Redesigning a minibinder against a methyltransferase from Gammaproteobacteria

Target methyltransferase: MADIQNGMRVLEPSAGKGALALAAQQSALDVKVDMFELMPENNAHLHSMNIKNAKIGDPIDFLSVEPMASFDRIVMNPPFGRQADIKHVSHALKFLKPGGLLVSVMASSVTFRSNKLTTDFRQLIVDRGGHIEELPEGAFKSSGTMVNTVIVVIPG

Starting minibinder: MSWLEIGRRLDKVWQKAVEELKKRGLEPLNPLQEDIEDDVVDALVYSSSLEEFVEATRRVMKRYAEKYELPEAIKEFIRAIEEFLEELEREAQ

This is the structural model for those sequences.
Amino acid sequence: MADIQNGMRVLEPSAGKGALALAAQQSALDVKVDMFELMPENNAHLHSMNIKNAKIGDPIDFLSVEPMASFDRIVMNPPFGRQADIKHVSHALKFLKPGGLLVSVMASSVTFRSNKLTTDFRQLIVDRGGHIEELPEGAFKSSGTMVNTVIVVIPG
Amino acid sequence: MSWLEIGRRLDKVWQKAVEELKKRGLEPLNPLQEDIEDDVVDALVYSSSLEEFVEATRRVMKRYAEKYELPEAIKEFIRAIEEFLEELEREAQ
């Protein structure tokens, strides 16, 4: 999904229970994963998992983190309410190295809504040579997430 | 009908409602209009059935009507959404 290769450094900015981070580490050898998770109980759970080659930040708001273009790949399942997904993805792009790749689950409304925030975001995707693709049926139902989402792919 | 099609139709309902209000010299209140749009879109994103979406959207519109003294432009905007919901319900029968 995110074309993760051996030795890459990966960011998961809203890690939740760590499913994307774990999948990222299982996709190649020596993958390093940095995670942020605001909810303290989820953050504590991430620590208890002892995920190999992982760094877990303090439970702070990812939007408040000072960016540095340090990551080869960014994988995300951000909060969606009131277009928070656009805000999180836009912030996360600042952490992506030139030539890197960001892959995010986003609300389906990113494809159809006409307000300025959404239309600007779609233009950003186009400008960077990114694209939007439909999720495989049922991909997030087994994880207990929303049913009306898409995958957004944005190069660095 | 897919959720993406419902979303696309909803967005057109909003655009048409705003255009009709502008022709009458009535401009919807922004940000209140945008707040309503955000909550309705959230209802669409989080709903797993048409019935759930319709019920959630009606709750949103009721909440705004109870919390605020709504300007006529916003009342007409809400009416356009209600008409769309009724159309969806008829199509599902």

All structures and outcomes here are computed, not measured, so real binding may differ.

What happens when the binder receives L4E and D35A?

Result: The pair underperforms in silico, leaving the starting design as the incumbent. Glu4, in helix 1, sits against the target's like-charged Glu134. In helix 2, Ala35 gives up the aspartate's salt bridge to target Arg82, and the binder's Asp38 loses that partner too.

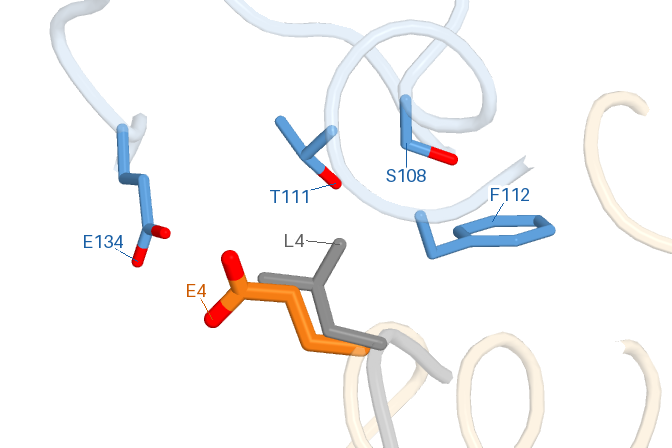
L4E near target Phe112 and Glu134, with the old side chain gray, the new one orange and target residues blue. Here and below, any dashes link polar atoms that lie close in one sampled model; only those that persist from model to model count as bonds in the text.

How do D11Y and S47A fare?

Result: They come out far behind in the prediction and are dropped. Asp11, in helix 1, nestles against target Phe112, Arg113 and Ser114, hydrogen bonding to Ser114's backbone and side chain. The bulkier Tyr11 engages only Ser114. Ala47, in a loop, keeps its backbone hydrogen bond to target Asn148.

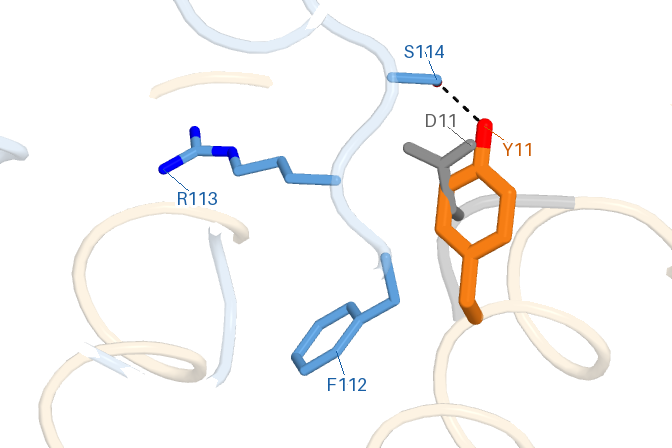
D11Y with target Phe112, Arg113 and Ser114.

What about R8I with S47T?

Result: These replacements are expected to hurt, so neither stays. Ile8, like the arginine, only grazes target Phe112, and Thr47 preserves the backbone bond to Asn148. The contacts offer no clear explanation.

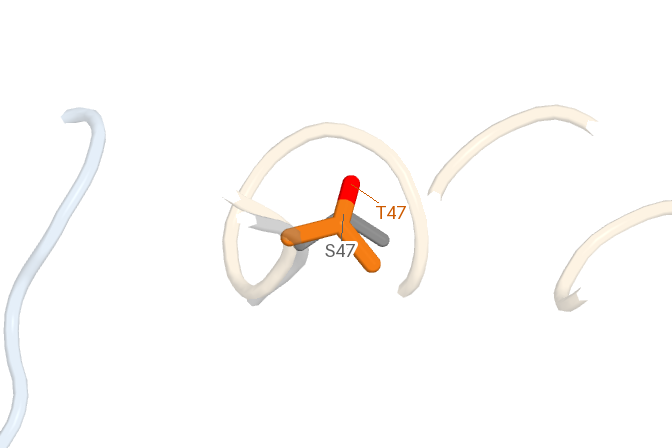
S47T, with no target residue near enough to draw.

What do D38S and S47R do?

Result: The modelled interaction gets weaker, and the incumbent stands. Asp38 forms salt bridges with target Arg82 and Arg113, whereas neutral Ser38 merely rests against Arg82. Arg47 also loses the backbone bond to Asn148, so either replacement could be responsible.

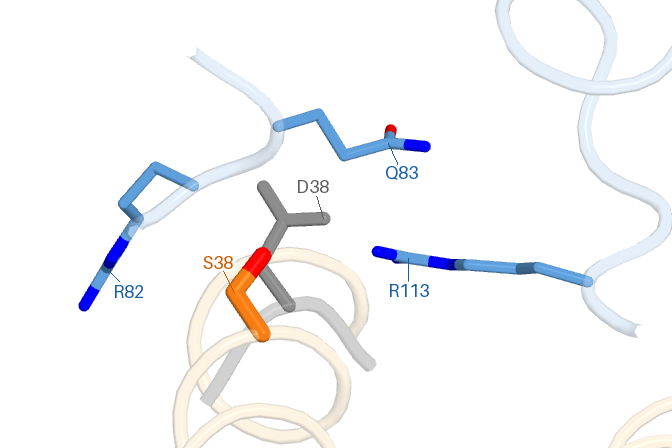
D38S with target Arg82, Gln83 and Arg113.

How does the binder respond to D11S and D38N?

Result: It underperforms in silico, and both are discarded. Ser11 trades the aspartate's contacts for a hydrogen bond to the backbone of target Phe112. Asn38 retains aspartate's shape and hydrogen bonds to target Arg113, but lacks the charge for salt bridges.

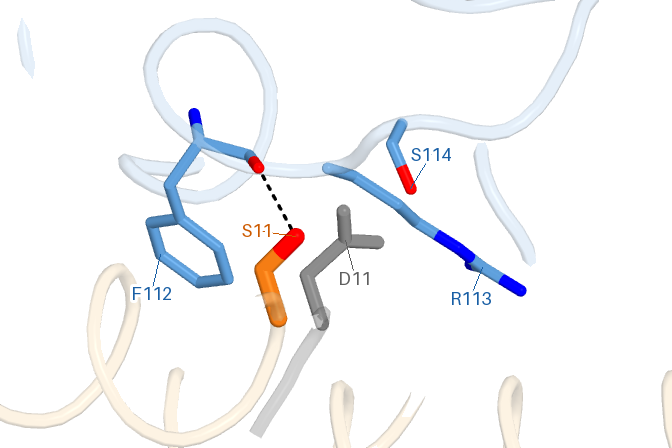
D11S with target Phe112, Arg113 and Ser114.

What follows from D39L and S47D?

Result: The pair is predicted to be severely damaging and is rejected. Leucine removes the charge that pairs Asp39 with target Arg82, while aspartate adds one to the loop by Asn148. The complex cannot be modelled reliably, so the new contacts are unknown.

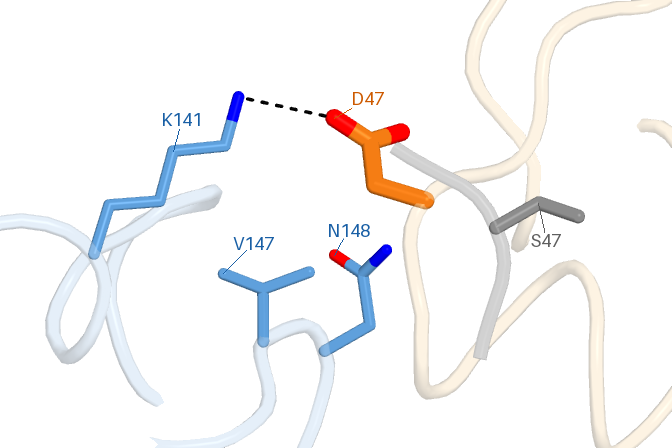
S47D with target Lys141, Val147 and Asn148.

Where do G7S and Q15L, both in helix 1, lead?

Result: The design falls far behind the incumbent in the prediction. Ser7 reaches target Val147 and Asn148, and Leu15 swaps a hydrogen bond to Ser114 for packing against Phe112. The binder's Asp11 loses its hold on Arg113 and Ser114, suggesting that the helix has shifted.

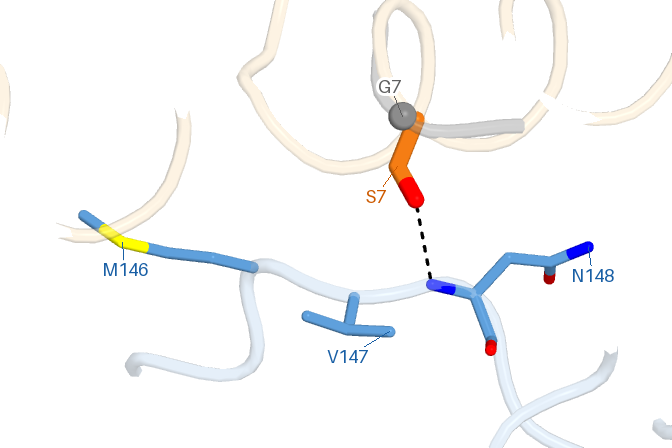
G7S, with the old binder overlaid on the new pose, near target Met146, Val147 and Asn148.

What is the effect of D39S and V45K, both in helix 2?

Result: The modelled interaction gets much weaker, and neither is kept. Ser39 offers target Arg82 a hydrogen bond in place of a salt bridge. Lys45 retains valine's contacts with Ala107 and Asn148 and stretches to Phe80. However, the binder's Asp38 loses its bridge to Arg82, and Asp42 lets go of Gly81 and the Arg82 backbone.

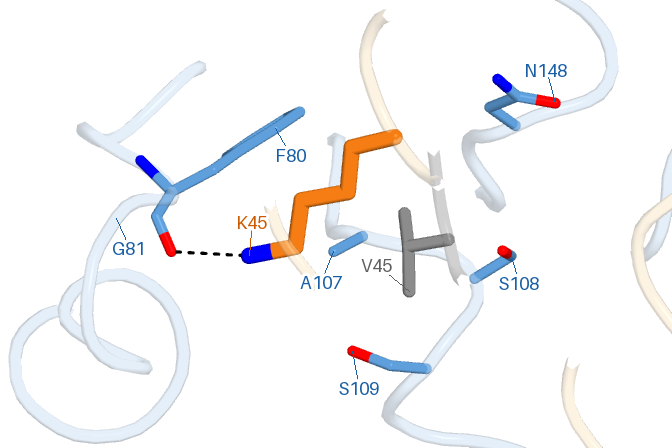
V45K with target Phe80, Gly81, Ala107 and Asn148.

And E34K with V45A?

Result: This combination is expected to hurt and is set aside. Lys34, in helix 2, brings positive charge near target Arg113. The smaller Ala45 leaves Ala107, instead touching Met146 and bonding to the backbone of Val147 and Asn148. Repulsion and lost packing are both plausible costs.

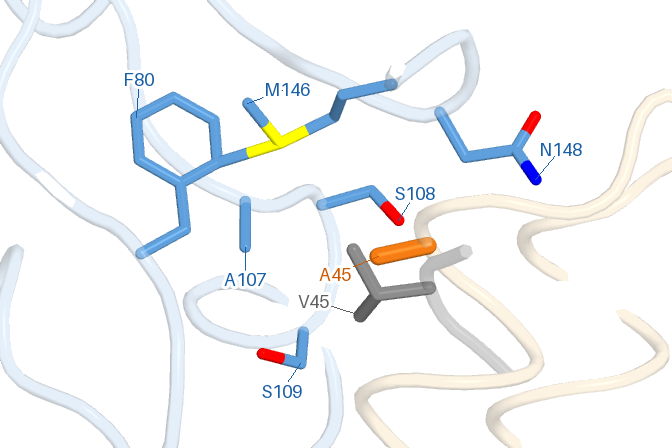
V45A with target Ala107, Met146 and Asn148.

How do E34Y and S48M compare with the incumbent?

Result: They come out behind in the prediction. Tyr34 only brushes target Arg113, as glutamate does, and loop position 48 exchanges a faint contact with Val147 for one with Lys141. Such marginal contacts leave the outcome unexplained.

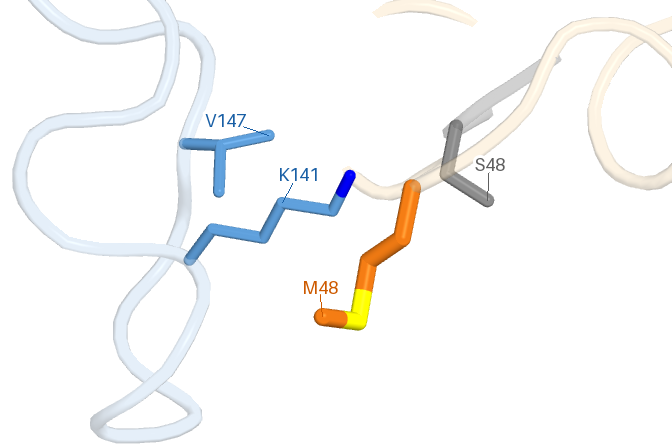
S48M with target Lys141 and Val147.

What comes of W14Y with S47A?

Result: The pair outperforms in silico and becomes the incumbent. Position 14, in helix 1, stays peripheral, skimming target Asn115 instead of Arg113. Ala47 keeps the backbone bond to Asn148, and the binder's Gln15 now packs against Ser114. Neither replacement can take sole credit, but S47A's presence here suggests that D11Y was the trouble in the second round.

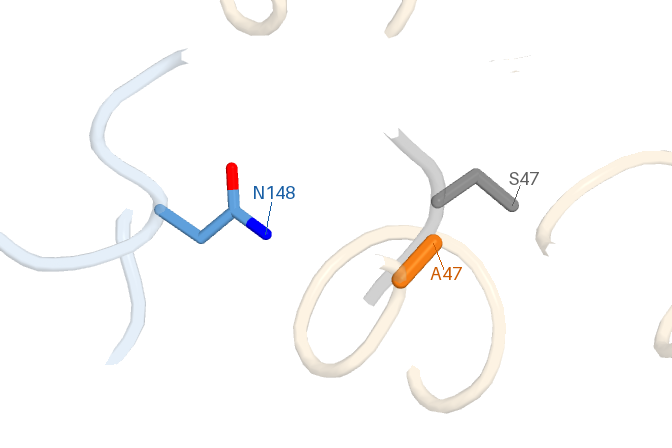
S47A with target Asn148.

What do W3V and D35S bring?

Result: They are predicted to be advantageous, and both join the incumbent. Trp3, in helix 1, touches target Met146 and hydrogen bonds to Asn148. The compact Val3 gives those up, but still touches Asn148 and meets Phe140, a natural hydrophobic partner. Ser35 replaces its salt bridge to Arg82 with backbone and side-chain hydrogen bonds, staying engaged where alanine did not.

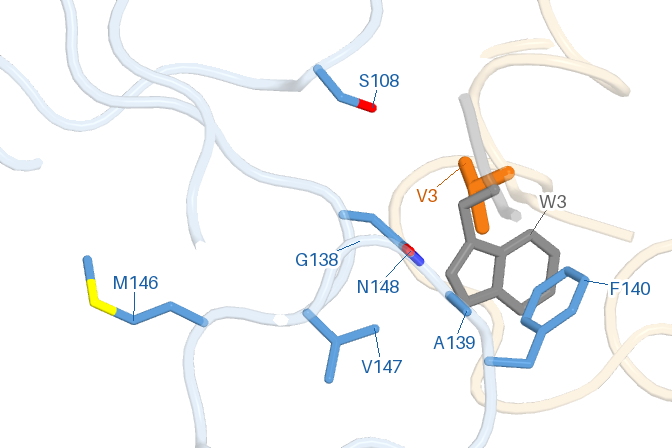
W3V with target Phe140, Met146 and Asn148.

How does this design take E34H and S49F?

Result: It underperforms badly in silico, so both are dropped. In the incumbent, Glu34 now hydrogen bonds to target Asn115, and loop residue Ser49 lies at the fringe of Phe140. With rings at both positions, no dependable pose emerges, leaving the cause uncertain.

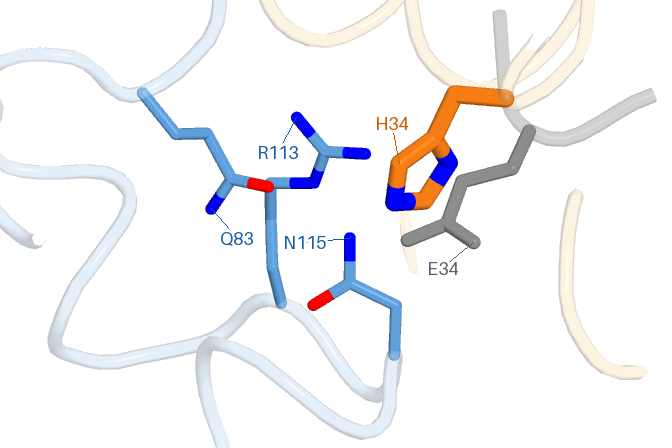
E34H with target Gln83, Arg113 and Asn115.

What happens with E34K and D39R?

Result: The modelled interaction gets far weaker, and the incumbent holds. Lys34 abandons target Asn115 and approaches Arg113, while Arg39 faces Arg82, turning attraction into likely repulsion. The binder's Ser35 and Asp38 also lose bonds to Arg82.

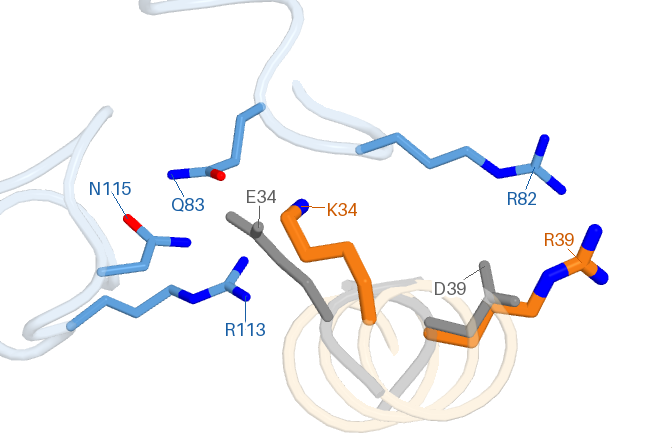
E34K and D39R with target Arg82, Arg113 and Asn115.

What about the conservative replacements I6V and L44I?

Result: They are predicted to be damaging and are not retained. Ile6 in helix 1 and Leu44 in helix 2 both lean on target Phe140. The shorter Val6 and differently branched Ile44 each lose that contact, although Ile44 keeps Phe112 and Asn148. Shape seems to matter here as well as hydrophobicity.

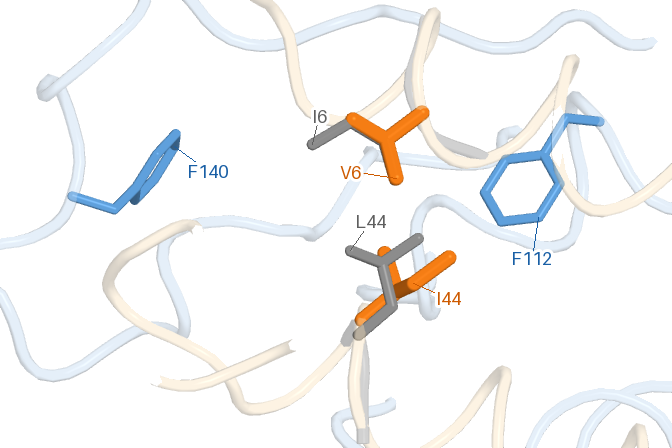
L44I and I6V with target Phe112 and Phe140.

How do S35W and D38Q perform?

Result: They are expected to hurt considerably and are discarded. Bulky Trp35 loses serine's bonds to target Arg82 and finds no lasting partner. Gln38, like asparagine earlier, hydrogen bonds to Arg113 but forms no salt bridges. A new bridge from the binder's Glu37 to Arg113 apparently cannot compensate.

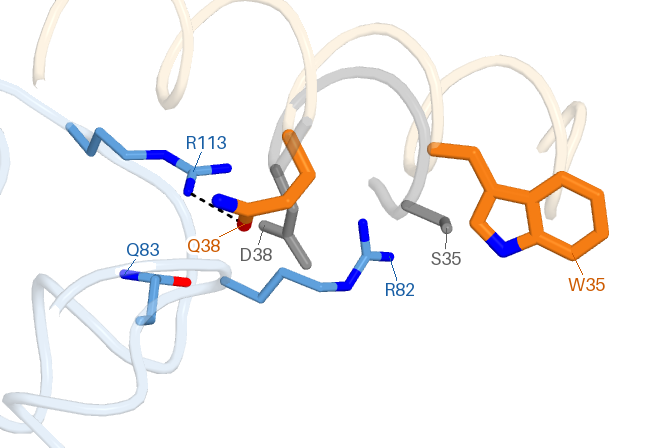
D38Q and S35W with target Arg82, Gln83 and Arg113.

What do S35D and V41L do?

Result: The design comes out far behind in the prediction, and the incumbent remains. Asp35 restores its original bridge to target Arg82, but the binder's Asp38 loses its own. Leu41, in helix 2, touches Phe112 and Arg113 as valine does, while the binder's Asp11 slips off Phe112. The larger leucine may crowd this spot, though it is not tested alone.

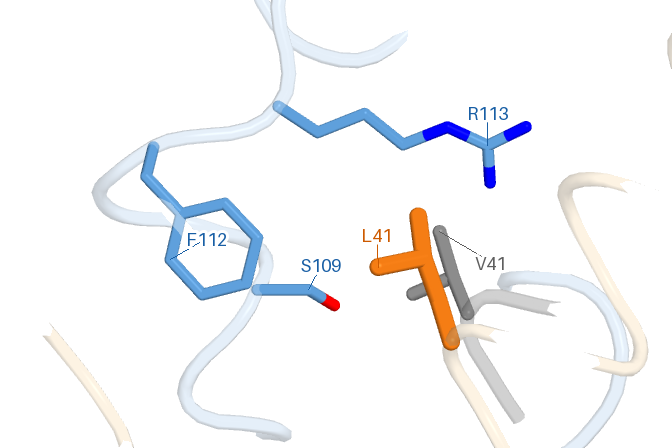
V41L with target Ser109, Phe112 and Arg113.

The best design carries W3V, W14Y, D35S and S47A, and comes out far ahead of the start in the prediction, with a confidently modelled interface.

Final minibinder: MSVLEIGRRLDKVYQKAVEELKKRGLEPLNPLQESIEDDVVDALVYASSLEEFVEATRRVMKRYAEKYELPEAIKEFIRAIEEFLEELEREAQ

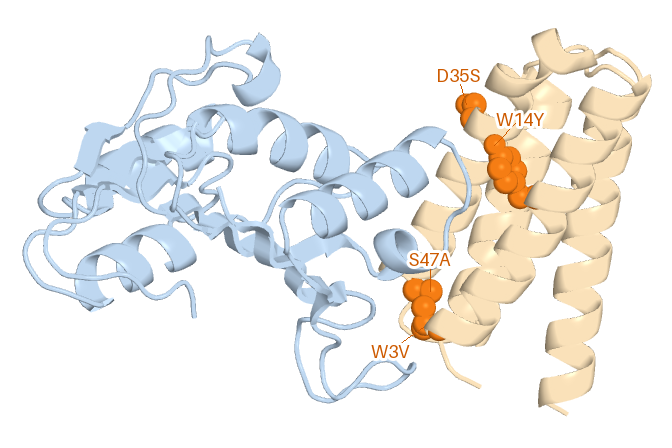
The final complex, with the target pale blue, the binder pale orange and side chains that differ from the start as orange spheres.

Although paired replacements blur individual credit, the predictions favor acidic and small polar side chains facing the target's arginines. The binder's Asp38 bridges Arg82 and Arg113, while Asp39, Ser35 and Asp42 surround Arg82. Along the target's Phe112 to Asn115 stretch, they favor Asp11, supported by Gln15 and Glu34.

They also favor closely fitted aliphatic residues: the binder's Val3, Ile6, Leu44, Ala47 and Leu50 around target Phe140, Val41 and Leu44 on Phe112, and Val45 on Ala107. The backbones of binder positions 44, 45 and 47 hydrogen bond to target Asn148.

On these predictions, avoid positive charge at binder positions 34 and 39, loss of aspartate at 11, 38 or 39, and extra bulk at 35 or 47. Even modest reshaping at 6, 41, 44 or 45 appears risky.